# Design review: a minibinder against a Streptomyces discoidin domain

The target was a discoidin domain-containing protein from Streptomyces, possibly just one domain of the full protein.

Target sequence: MDGPSSSADETPDFPARAANDGDPETRWSSPAEDDAWWQVELDRPVRLGKVALHWQDAHPSAYRVEVSADGRTWRTAAAVTDGRGGRETLRMDEPDVRHVRVQGEKRATRYGYSLWSVEAYAVRD

Starting minibinder, 86 residues: GNFYLNKGEITAESMLRSTLKAAKKAKTSYQLEREMDIFIALVKEYVLPLYDSIKKELEDKLKKSGFEEFKKILAKKIEKVLKLVQ

Structure prediction before any mutation:
Amino acid sequence: MDGPSSSADETPDFPARAANDGDPETRWSSPAEDDAWWQVELDRPVRLGKVALHWQDAHPSAYRVEVSADGRTWRTAAAVTDGRGGRETLRMDEPDVRHVRVQGEKRATRYGYSLWSVEAYAVRD
Amino acid sequence: GNFYLNKGEITAESMLRSTLKAAKKAKTSYQLEREMDIFIALVKEYVLPLYDSIKKELEDKLKKSGFEEFKKILAKKIEKVLKLVQ
């Protein structure tokens, strides 16, 4: 797995990998585009139960978490229409997930999106 | 089977350190104002008693200062708050 990717990074200082690179002082930042996205391929298919996002103040007011088995056909696992930034936890129960995408829809500020972290968890017994 | 983020603990300190670095590296007004707004939001969340005064001071100084002068003002203010949360 080559790590996360994005629709674009605002600058090379804020790359997609910074949302899960093991350094709590880094972040991903997108350009100022409503439809910007961040995604990651998991190391194996899982039954996905939860995605925890830690947004910066530069965040979406509307977005969805999409999932895929193959990186080509996507379905919505959760949709948010009242995003407030900060820590947002989205619960779901999606089989056969190999790919997770955070798909922006509407910026809450004049800035692009920024993620301090993204966490994903499988459904437990 | 969990995918777990390997970021370490995200704290007020780590976010303020990141914001300080980004403010010092800012090359455009867009970038610098973004870091100001991020910092003000962090103050609101983690150091609420200082929120109103810091917001007012930075907004006033943004209007009255050149780019490099404001960058220094913002960096110094972030450094002061960073010491309060360490």
């Amino acid at each position: 797995m080559d790590g996360p990717s994005s629709s674009a990074d605002e600058t090379p200082d804020f790359p997609a990998r910074a949302a899960n690179d093991g350094d709590p002082e880094t972040r991903w930042s997108s350009p100022a585009e409503d439809d910007a996205w961040w995604q990651v391929e998991l190391d194996r298919p899982v039954r996905l139960g939860k995605v925890a996002l830690h947004w910066q103040d530069a965040h979406p007011s509307a977005y969805r978490v999409e999932v895929s088995a193959d990186g080509r056909t996507w379905r919505t696992a959760a949709a948010v229409t009242d995003g407030r930034g900060g820590r947002e936890t989205l619960r779901m129960d999606e089989p056969d997930v190999r790919h997770v995408r955070v798909q922006g829809e509407k910026r809450a500020t004049r800035y692009g999106y920024s993620l301090w972290s993204v966490e994903a968890y499988a459904v437990r017994d | 089977g969990n995918f777990y983020l390997n970021k370490g603990e995200i704290t007020a300190e780590s976010m303020l350190r990141s914001t300080l670095k980004a403010a010092k590296k800012a090359k455009t007004s867009y970038q610098l104002e973004r870091e100001m707004d991020i910092f003000i939001a962090l103050v609101k969340e983690y150091v609420l008693p200082l929120y109103d005064s810091i917001k007012k001071e930075l907004e006033d100084k943004l209007k009255k200062s050149g780019f490099e002068e404001f960058k220094k003002i913002l960096a110094k203010k972030i450094e002061k708050v960073l010491k309060l949360v360490q």

The site spanned strands and loops around target W116. The binder's N-terminal loop ran from target Y121 toward N20, helix 1 lay across target P24, E25 and W116, and helix 2 met the target loops bearing Q56, R110 and Y111.

All structures, and all gains or losses in binding, were computed rather than measured. Each step made substitutions in the reference, the best design up to that point, and was compared with it.

## Helix 1 and the N-terminal loop

Step 1 made the substitution T19F in helix 1, where the threonine only grazed target W116. Introducing it increased the binder's predicted affinity, and the variant became the reference. F19 packed against W116, probably because a phenyl ring could reach and cover indole surface that threonine could not. Elsewhere, binder D37 gained a salt bridge to target R110, and binder M15 left target H54.

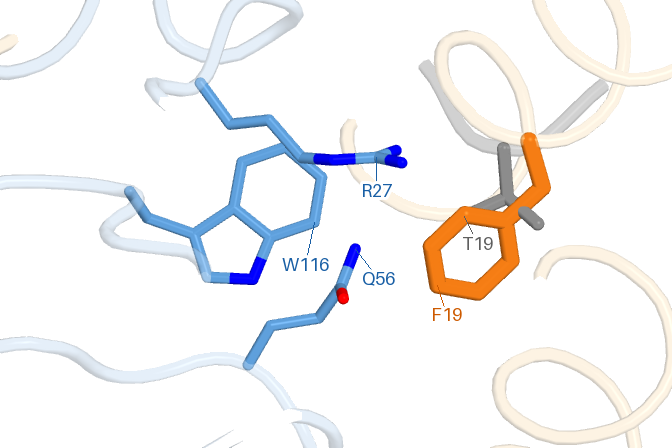
T19F beside target R27, Q56 and W116, with the old side chain gray, the new one orange and target residues blue. Dashes in these pictures mark polar contacts in a single prediction; only those that persist from model to model count as bonds in the text.

Step 2 combined F3L in the N-terminal loop with K25R in helix 1. F3 had rested on target Y121, and K25 had formed a salt bridge with target D13. The pair improved predicted affinity, and both were carried forward. L3 packed among target V46, A120, Y121 and A122, with a backbone hydrogen bond to A120, while R25 kept the salt bridge and added packing against D13. Leucine may have let the loop settle closer, but neither substitution was tested alone.

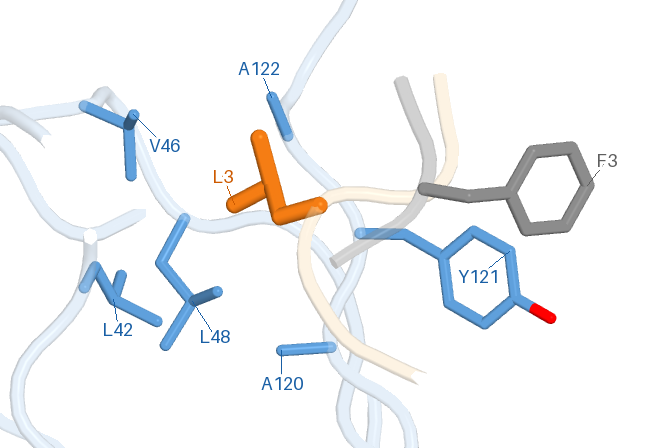
F3L among target L42, V46, A120, Y121 and A122.

Step 3 paired S18L in helix 1 with A41Q in helix 2. S18 had hydrogen-bonded to the backbone of target E25 and packed against E25 and W116, while A41 touched target D57. For this pair, predicted binding was far lower. The complex could not be modelled reliably, so there were no new contacts to read. Both substitutions enlarged small interface residues, making crowding plausible at either position.

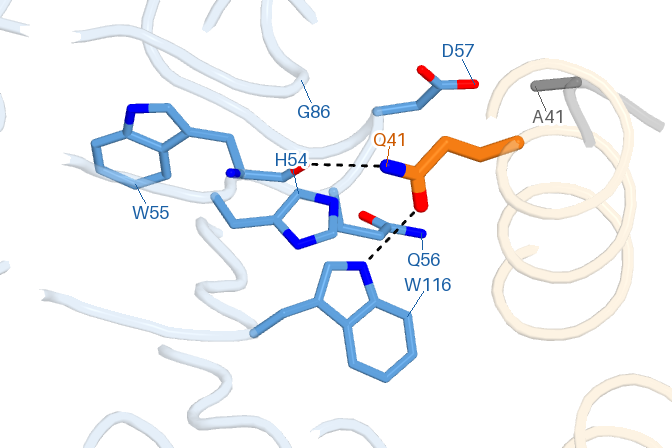
A41Q near target H54, W55, Q56 and D57.

Step 4 tried I10V in the loop before helix 1, where isoleucine packed against target P24, H54 and W116. The variant's predicted affinity roughly matched the reference, which was kept. Valine touched the same residues and made a backbone hydrogen bond to target R87. A slightly shorter branched side chain apparently covered this patch adequately.

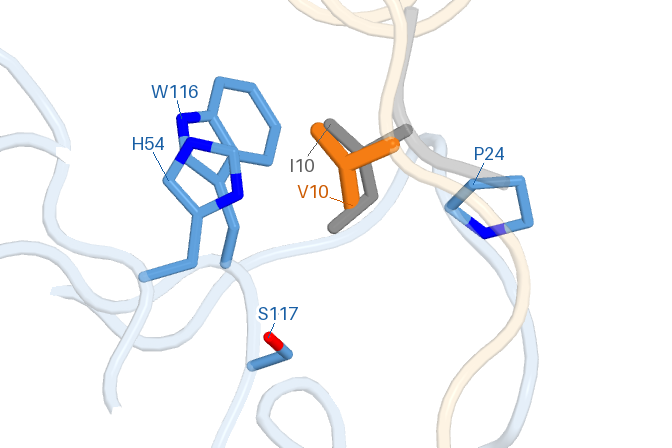
I10V against target P24, H54 and W116.

## The charged face of helix 2 and the loop near target N20

Step 5 reversed a charge in helix 2 with R34E. The arginine had formed a salt bridge with target E10 and contacted target Y111, but also sat near the positive target R27. Set against the reference, predicted affinity came out about even, and the substitution was not kept. E34 still packed on Y111 but now faced a like charge in E10. With both an acid and a base nearby, either charge probably met a mixture of attraction and repulsion.

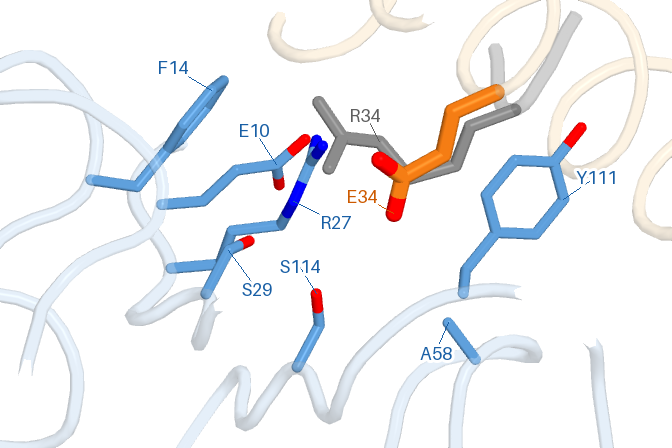
R34E near target E10, R27 and Y111.

Step 6 made E35L at the next position, whose glutamate formed a salt bridge with target R27. Introducing the leucine decreased predicted affinity. L35 found no lasting partner, and binder G1 and L3 lost their backbone hydrogen bonds to target A122 and A120. The likely cost was the missing charge partner for R27, which a new hydrogen bond from binder S18 did not appear to replace.

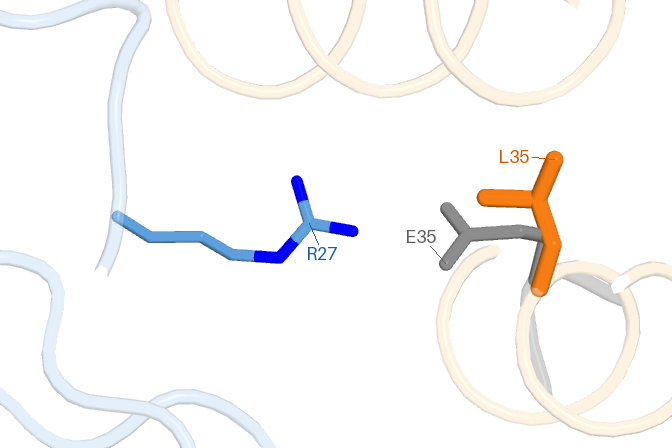
E35L beside target R27.

Step 7 tested Y4R in the N-terminal loop. The tyrosine had hydrogen-bonded to target N20 and packed against N20 and V40. The substitution left predicted affinity about where it was and was not adopted. R4 merely brushed target A120, suggesting that the tyrosine's contacts had contributed little overall.

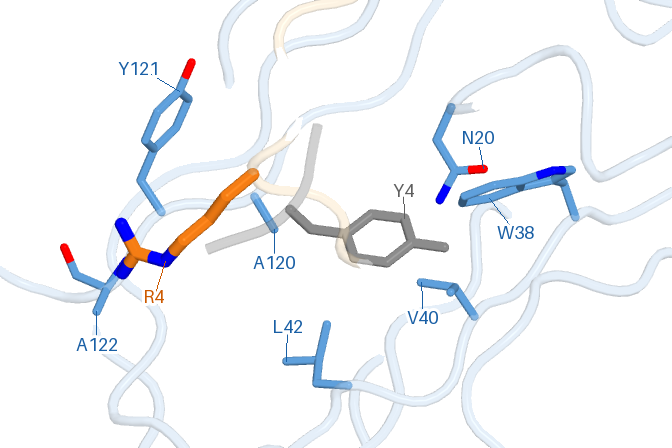
Y4R near target N20, V40 and A120.

Step 8 joined A22I in helix 1 with Q31R in helix 2. A22 had packed on target F14, while Q31 scarcely reached target E10 and T11. For this variant, predicted binding was much lower. I22 stayed on F14, and R31 also packed there, forming a salt bridge with E10 but approaching the like charge of target R27. Binder R25 lost its packing on target D13. Crowding around F14 or repulsion from R27 could have outweighed the new bridge, though the substitutions were not separated.

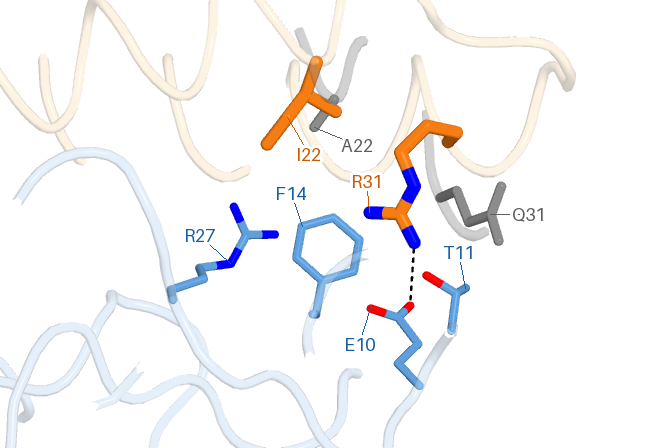
Q31R and A22I around target E10, T11, F14 and R27.

Step 9 combined E33D and D37P in helix 2. E33 had made a salt bridge with target R110 and a backbone hydrogen bond to target Y111, while D37 packed on Y111 and hydrogen-bonded to it. Predicted affinity decreased relative to the reference. D33 kept the backbone bond but lost the bridge, and P37 hardly met Y111. Aspartate may have been too short, and proline, which lacks a backbone amide hydrogen, may have distorted the helix. Either could have caused the decline.

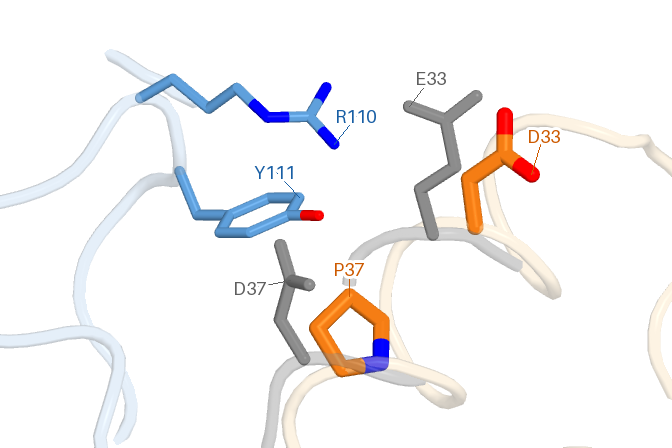
E33D and D37P beside target R110 and Y111.

## Packing around target P24, Q56 and Y121

Step 10 paired S14R in helix 1 with Y30F in helix 2. S14 had packed on target P24 and hydrogen-bonded to its backbone, while Y30 lay on target Y111 and bonded to the backbone of target G112. The variant's predicted affinity came out far behind the reference. R14 packed on target P24 and E25, and F30 remained on Y111, but both hydrogen bonds were gone. The Y30 bond had also vanished in step 5 without a penalty, which cast suspicion on S14R without isolating it.

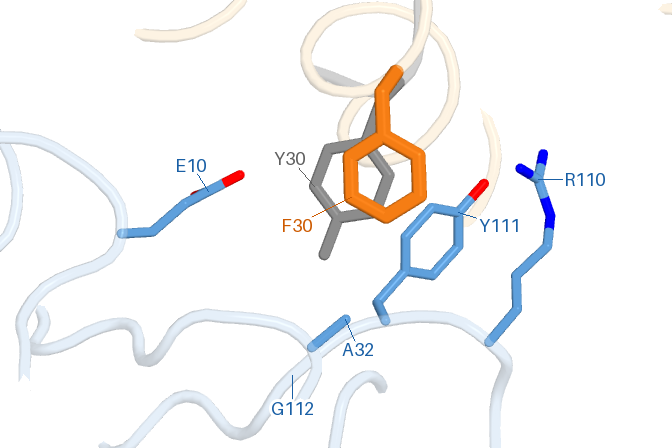
Y30F near target R110, Y111 and G112.

Step 11 made I10G in the loop and F19M in helix 1. Both original residues had packed on target W116, with I10 also covering target P24 and H54. Introducing the pair sharply decreased predicted affinity. G10 offered only a backbone hydrogen bond to target R87, and M19 made glancing contact with W116. Uncovering the tryptophan at both positions was a likely cause, perhaps compounded by glycine loosening the loop, but their shares remained unknown.

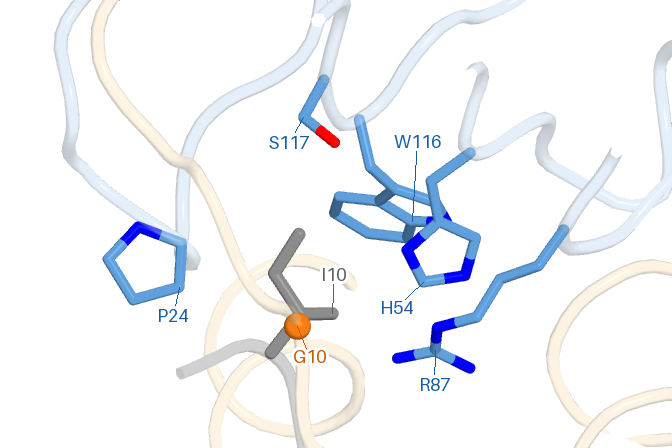
I10G near target P24, H54, R87 and W116.

Step 12 tested I38W in helix 2, where isoleucine packed against target Q56. The substitution weakened predicted affinity. W38 spread across target R27, Q56, A58 and S114, while binder A41 lost contact with target D57. The bulky ring may have propped the helix away from this largely polar surface, so that broader contact brought no benefit.

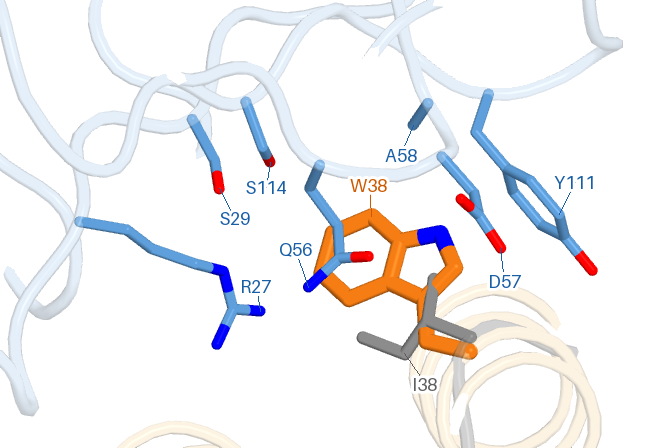
W38 replacing I38 among target R27, Q56, D57, A58 and S114.

Step 13 combined L3I and L5E in the N-terminal loop. L3 had packed on target V46 and A120 through A122, with a backbone bond to A120, whereas L5 only skimmed target V118. For this pair, predicted binding held roughly steady, and the reference stood. I3 lost the backbone bond but kept the packing and added target L42, while E5 lightly touched target N20 and E119. Position 3 seemed to accept either aliphatic shape and position 5 seemed peripheral, although offsetting effects were possible.

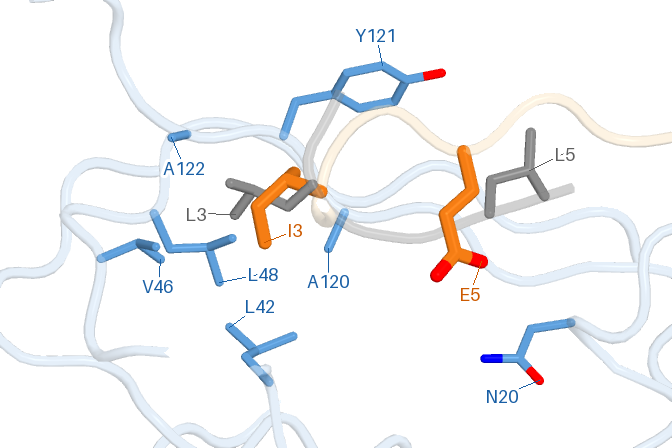
L3I and L5E near target N20, L42, V46, A120 and Y121.

## The target's E25, D57 and R110 loops

Step 14 made S18M alone, replacing the helix 1 serine that bonded to the backbone of target E25 and packed on E25 and W116. Predicted affinity fell far below the reference. M18 touched target F14, E25, T26 and W116, but the hydrogen bond was lost. As step 3 had hinted, this position appeared to need a small polar side chain more than extra packing.

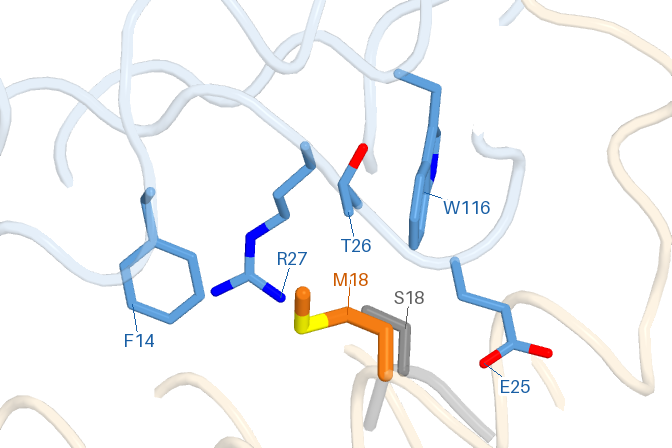
S18M among target F14, E25, T26 and W116.

Step 15 tried I38E, replacing the helix 2 isoleucine that rested on target Q56. The variant's predicted affinity came out ahead, and it became the reference. E38 packed on target Q56 and D57 and hydrogen-bonded to the backbone of target D57 and A58. A carboxylate can accept bonds from exposed backbone amides, which isoleucine and tryptophan side chains cannot, and that probably suited this loop despite the acidic D57. Binder R34 also gained a hydrogen bond to target S114 and lost its backbone bond to target Y111.

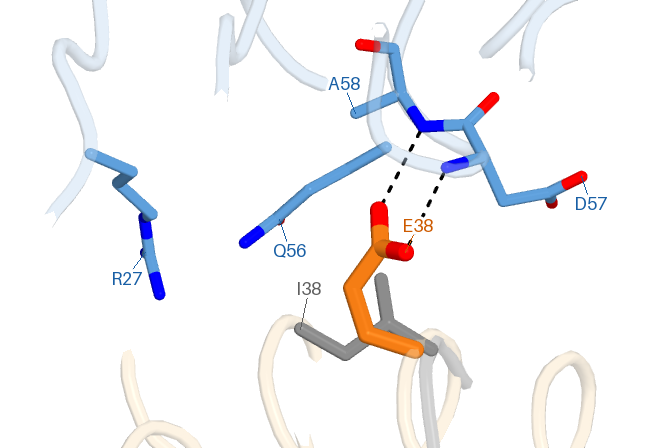
I38E beside target R27, Q56, D57 and A58.

Step 16 tested S18F, again at the serine nestled against target E25 and W116. Introducing phenylalanine greatly decreased predicted affinity, and no dependable binding pose emerged. Together with the leucine and methionine variants, this suggested too little room for a large hydrophobic side chain, none of which could replace the serine's hydrogen bond.

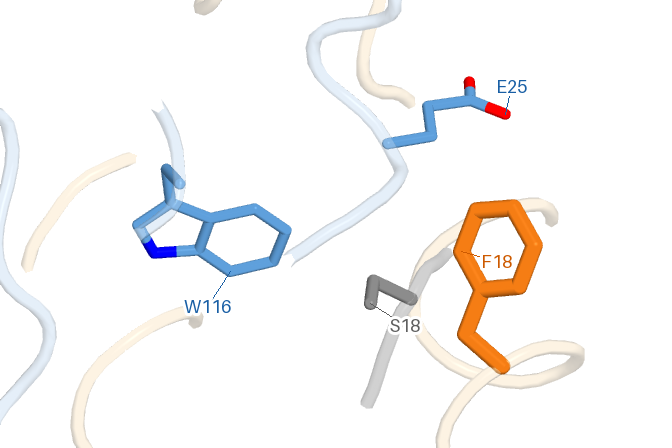
S18F beside target E25 and W116.

Step 17 paired F19Y in helix 1 with R34Q in helix 2. F19 had packed on target W116. R34, still near target R27, had a salt bridge to target E10, packing on E10 and Y111, and hydrogen bonds to target G112, Y113 and S114. The pair weakened predicted affinity severely. Y19 stayed on W116 and added a hydrogen bond to target Q56, while Q34 retained only packing on Y111. Losing the arginine's network may have mattered, but R34E had been tolerated in an earlier reference, so an awkwardly placed tyrosine hydroxyl was also possible. The contacts did not settle it.

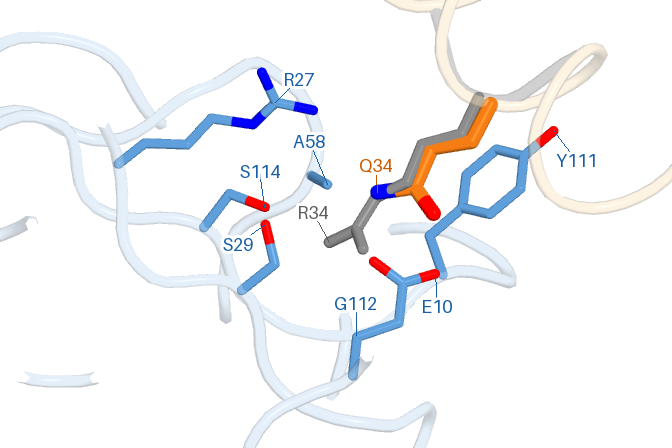
R34Q near target E10, Y111, G112 and S114.

Step 18 made E33L in helix 2, where glutamate formed a salt bridge with target R110 and a backbone bond with target Y111. For E33L, predicted binding was far lower. Leucine preserved only the backbone bond, implicating the lost charge pair. The milder decline in step 9, where aspartate lost the bridge but kept a negative charge nearby, was consistent with that reading.

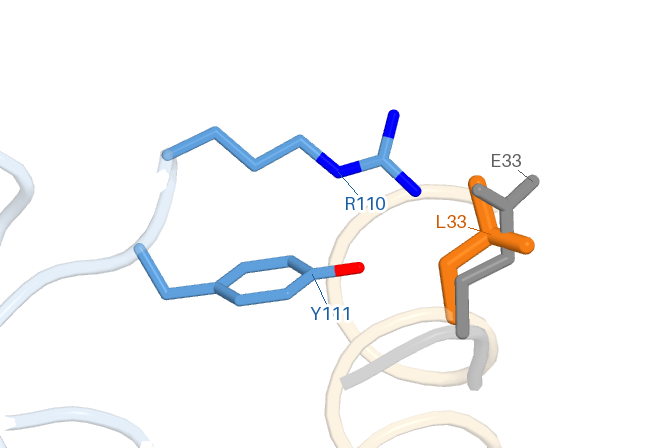
E33L beside target R110 and Y111.

## The assembled interface

The best design was the step 15 variant, carrying F3L, T19F, K25R and I38E. It was predicted to bind far better than the starting design, with a confidently modelled interface.

Final sequence: GNLYLNKGEITAESMLRSFLKAAKRAKTSYQLEREMDEFIALVKEYVLPLYDSIKKELEDKLKKSGFEEFKKILAKKIEKVLKLVQ

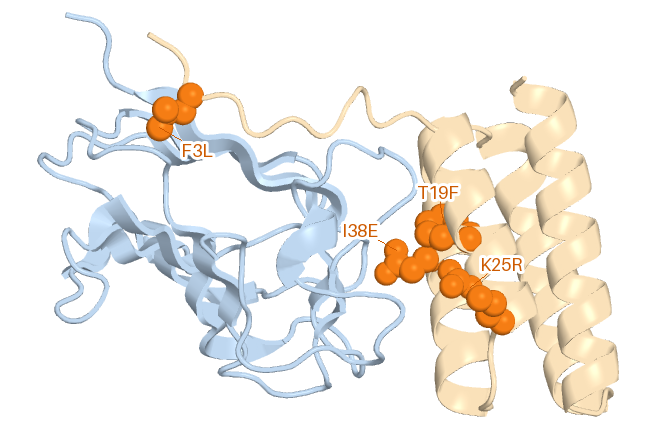
The final complex, with the target pale blue, the binder pale orange and side chains that differ from the start as orange spheres.

## What the target wants from a binder

The predictions favored hydrophobic cover for target W116, from phenylalanine at binder position 19 and isoleucine or valine at 10. Beside these, they favored a small serine at 18, bonded to the backbone of target E25. On helix 2, they favored glutamate at 33 for target R110, at 35 for target R27, and at 38 for the backbone of target D57 and A58.

Leucine or isoleucine at binder position 3, arginine at 25 facing target D13, and retention of binder S14, A22 and D37 were supported only by paired substitutions. Binder K7, which bonded to the backbone of target A18, D23, T26 and W116, was never varied. Positions 4 and 5 looked permissive, while the evidence at 34 was mixed.

The predictions disfavored bulk at binder position 18, tryptophan at 38, leucine in place of the glutamates at 33 or 35, and stripping the packing from W116. Added contact was no guide by itself: larger side chains often touched more of the target yet were predicted to bind less well.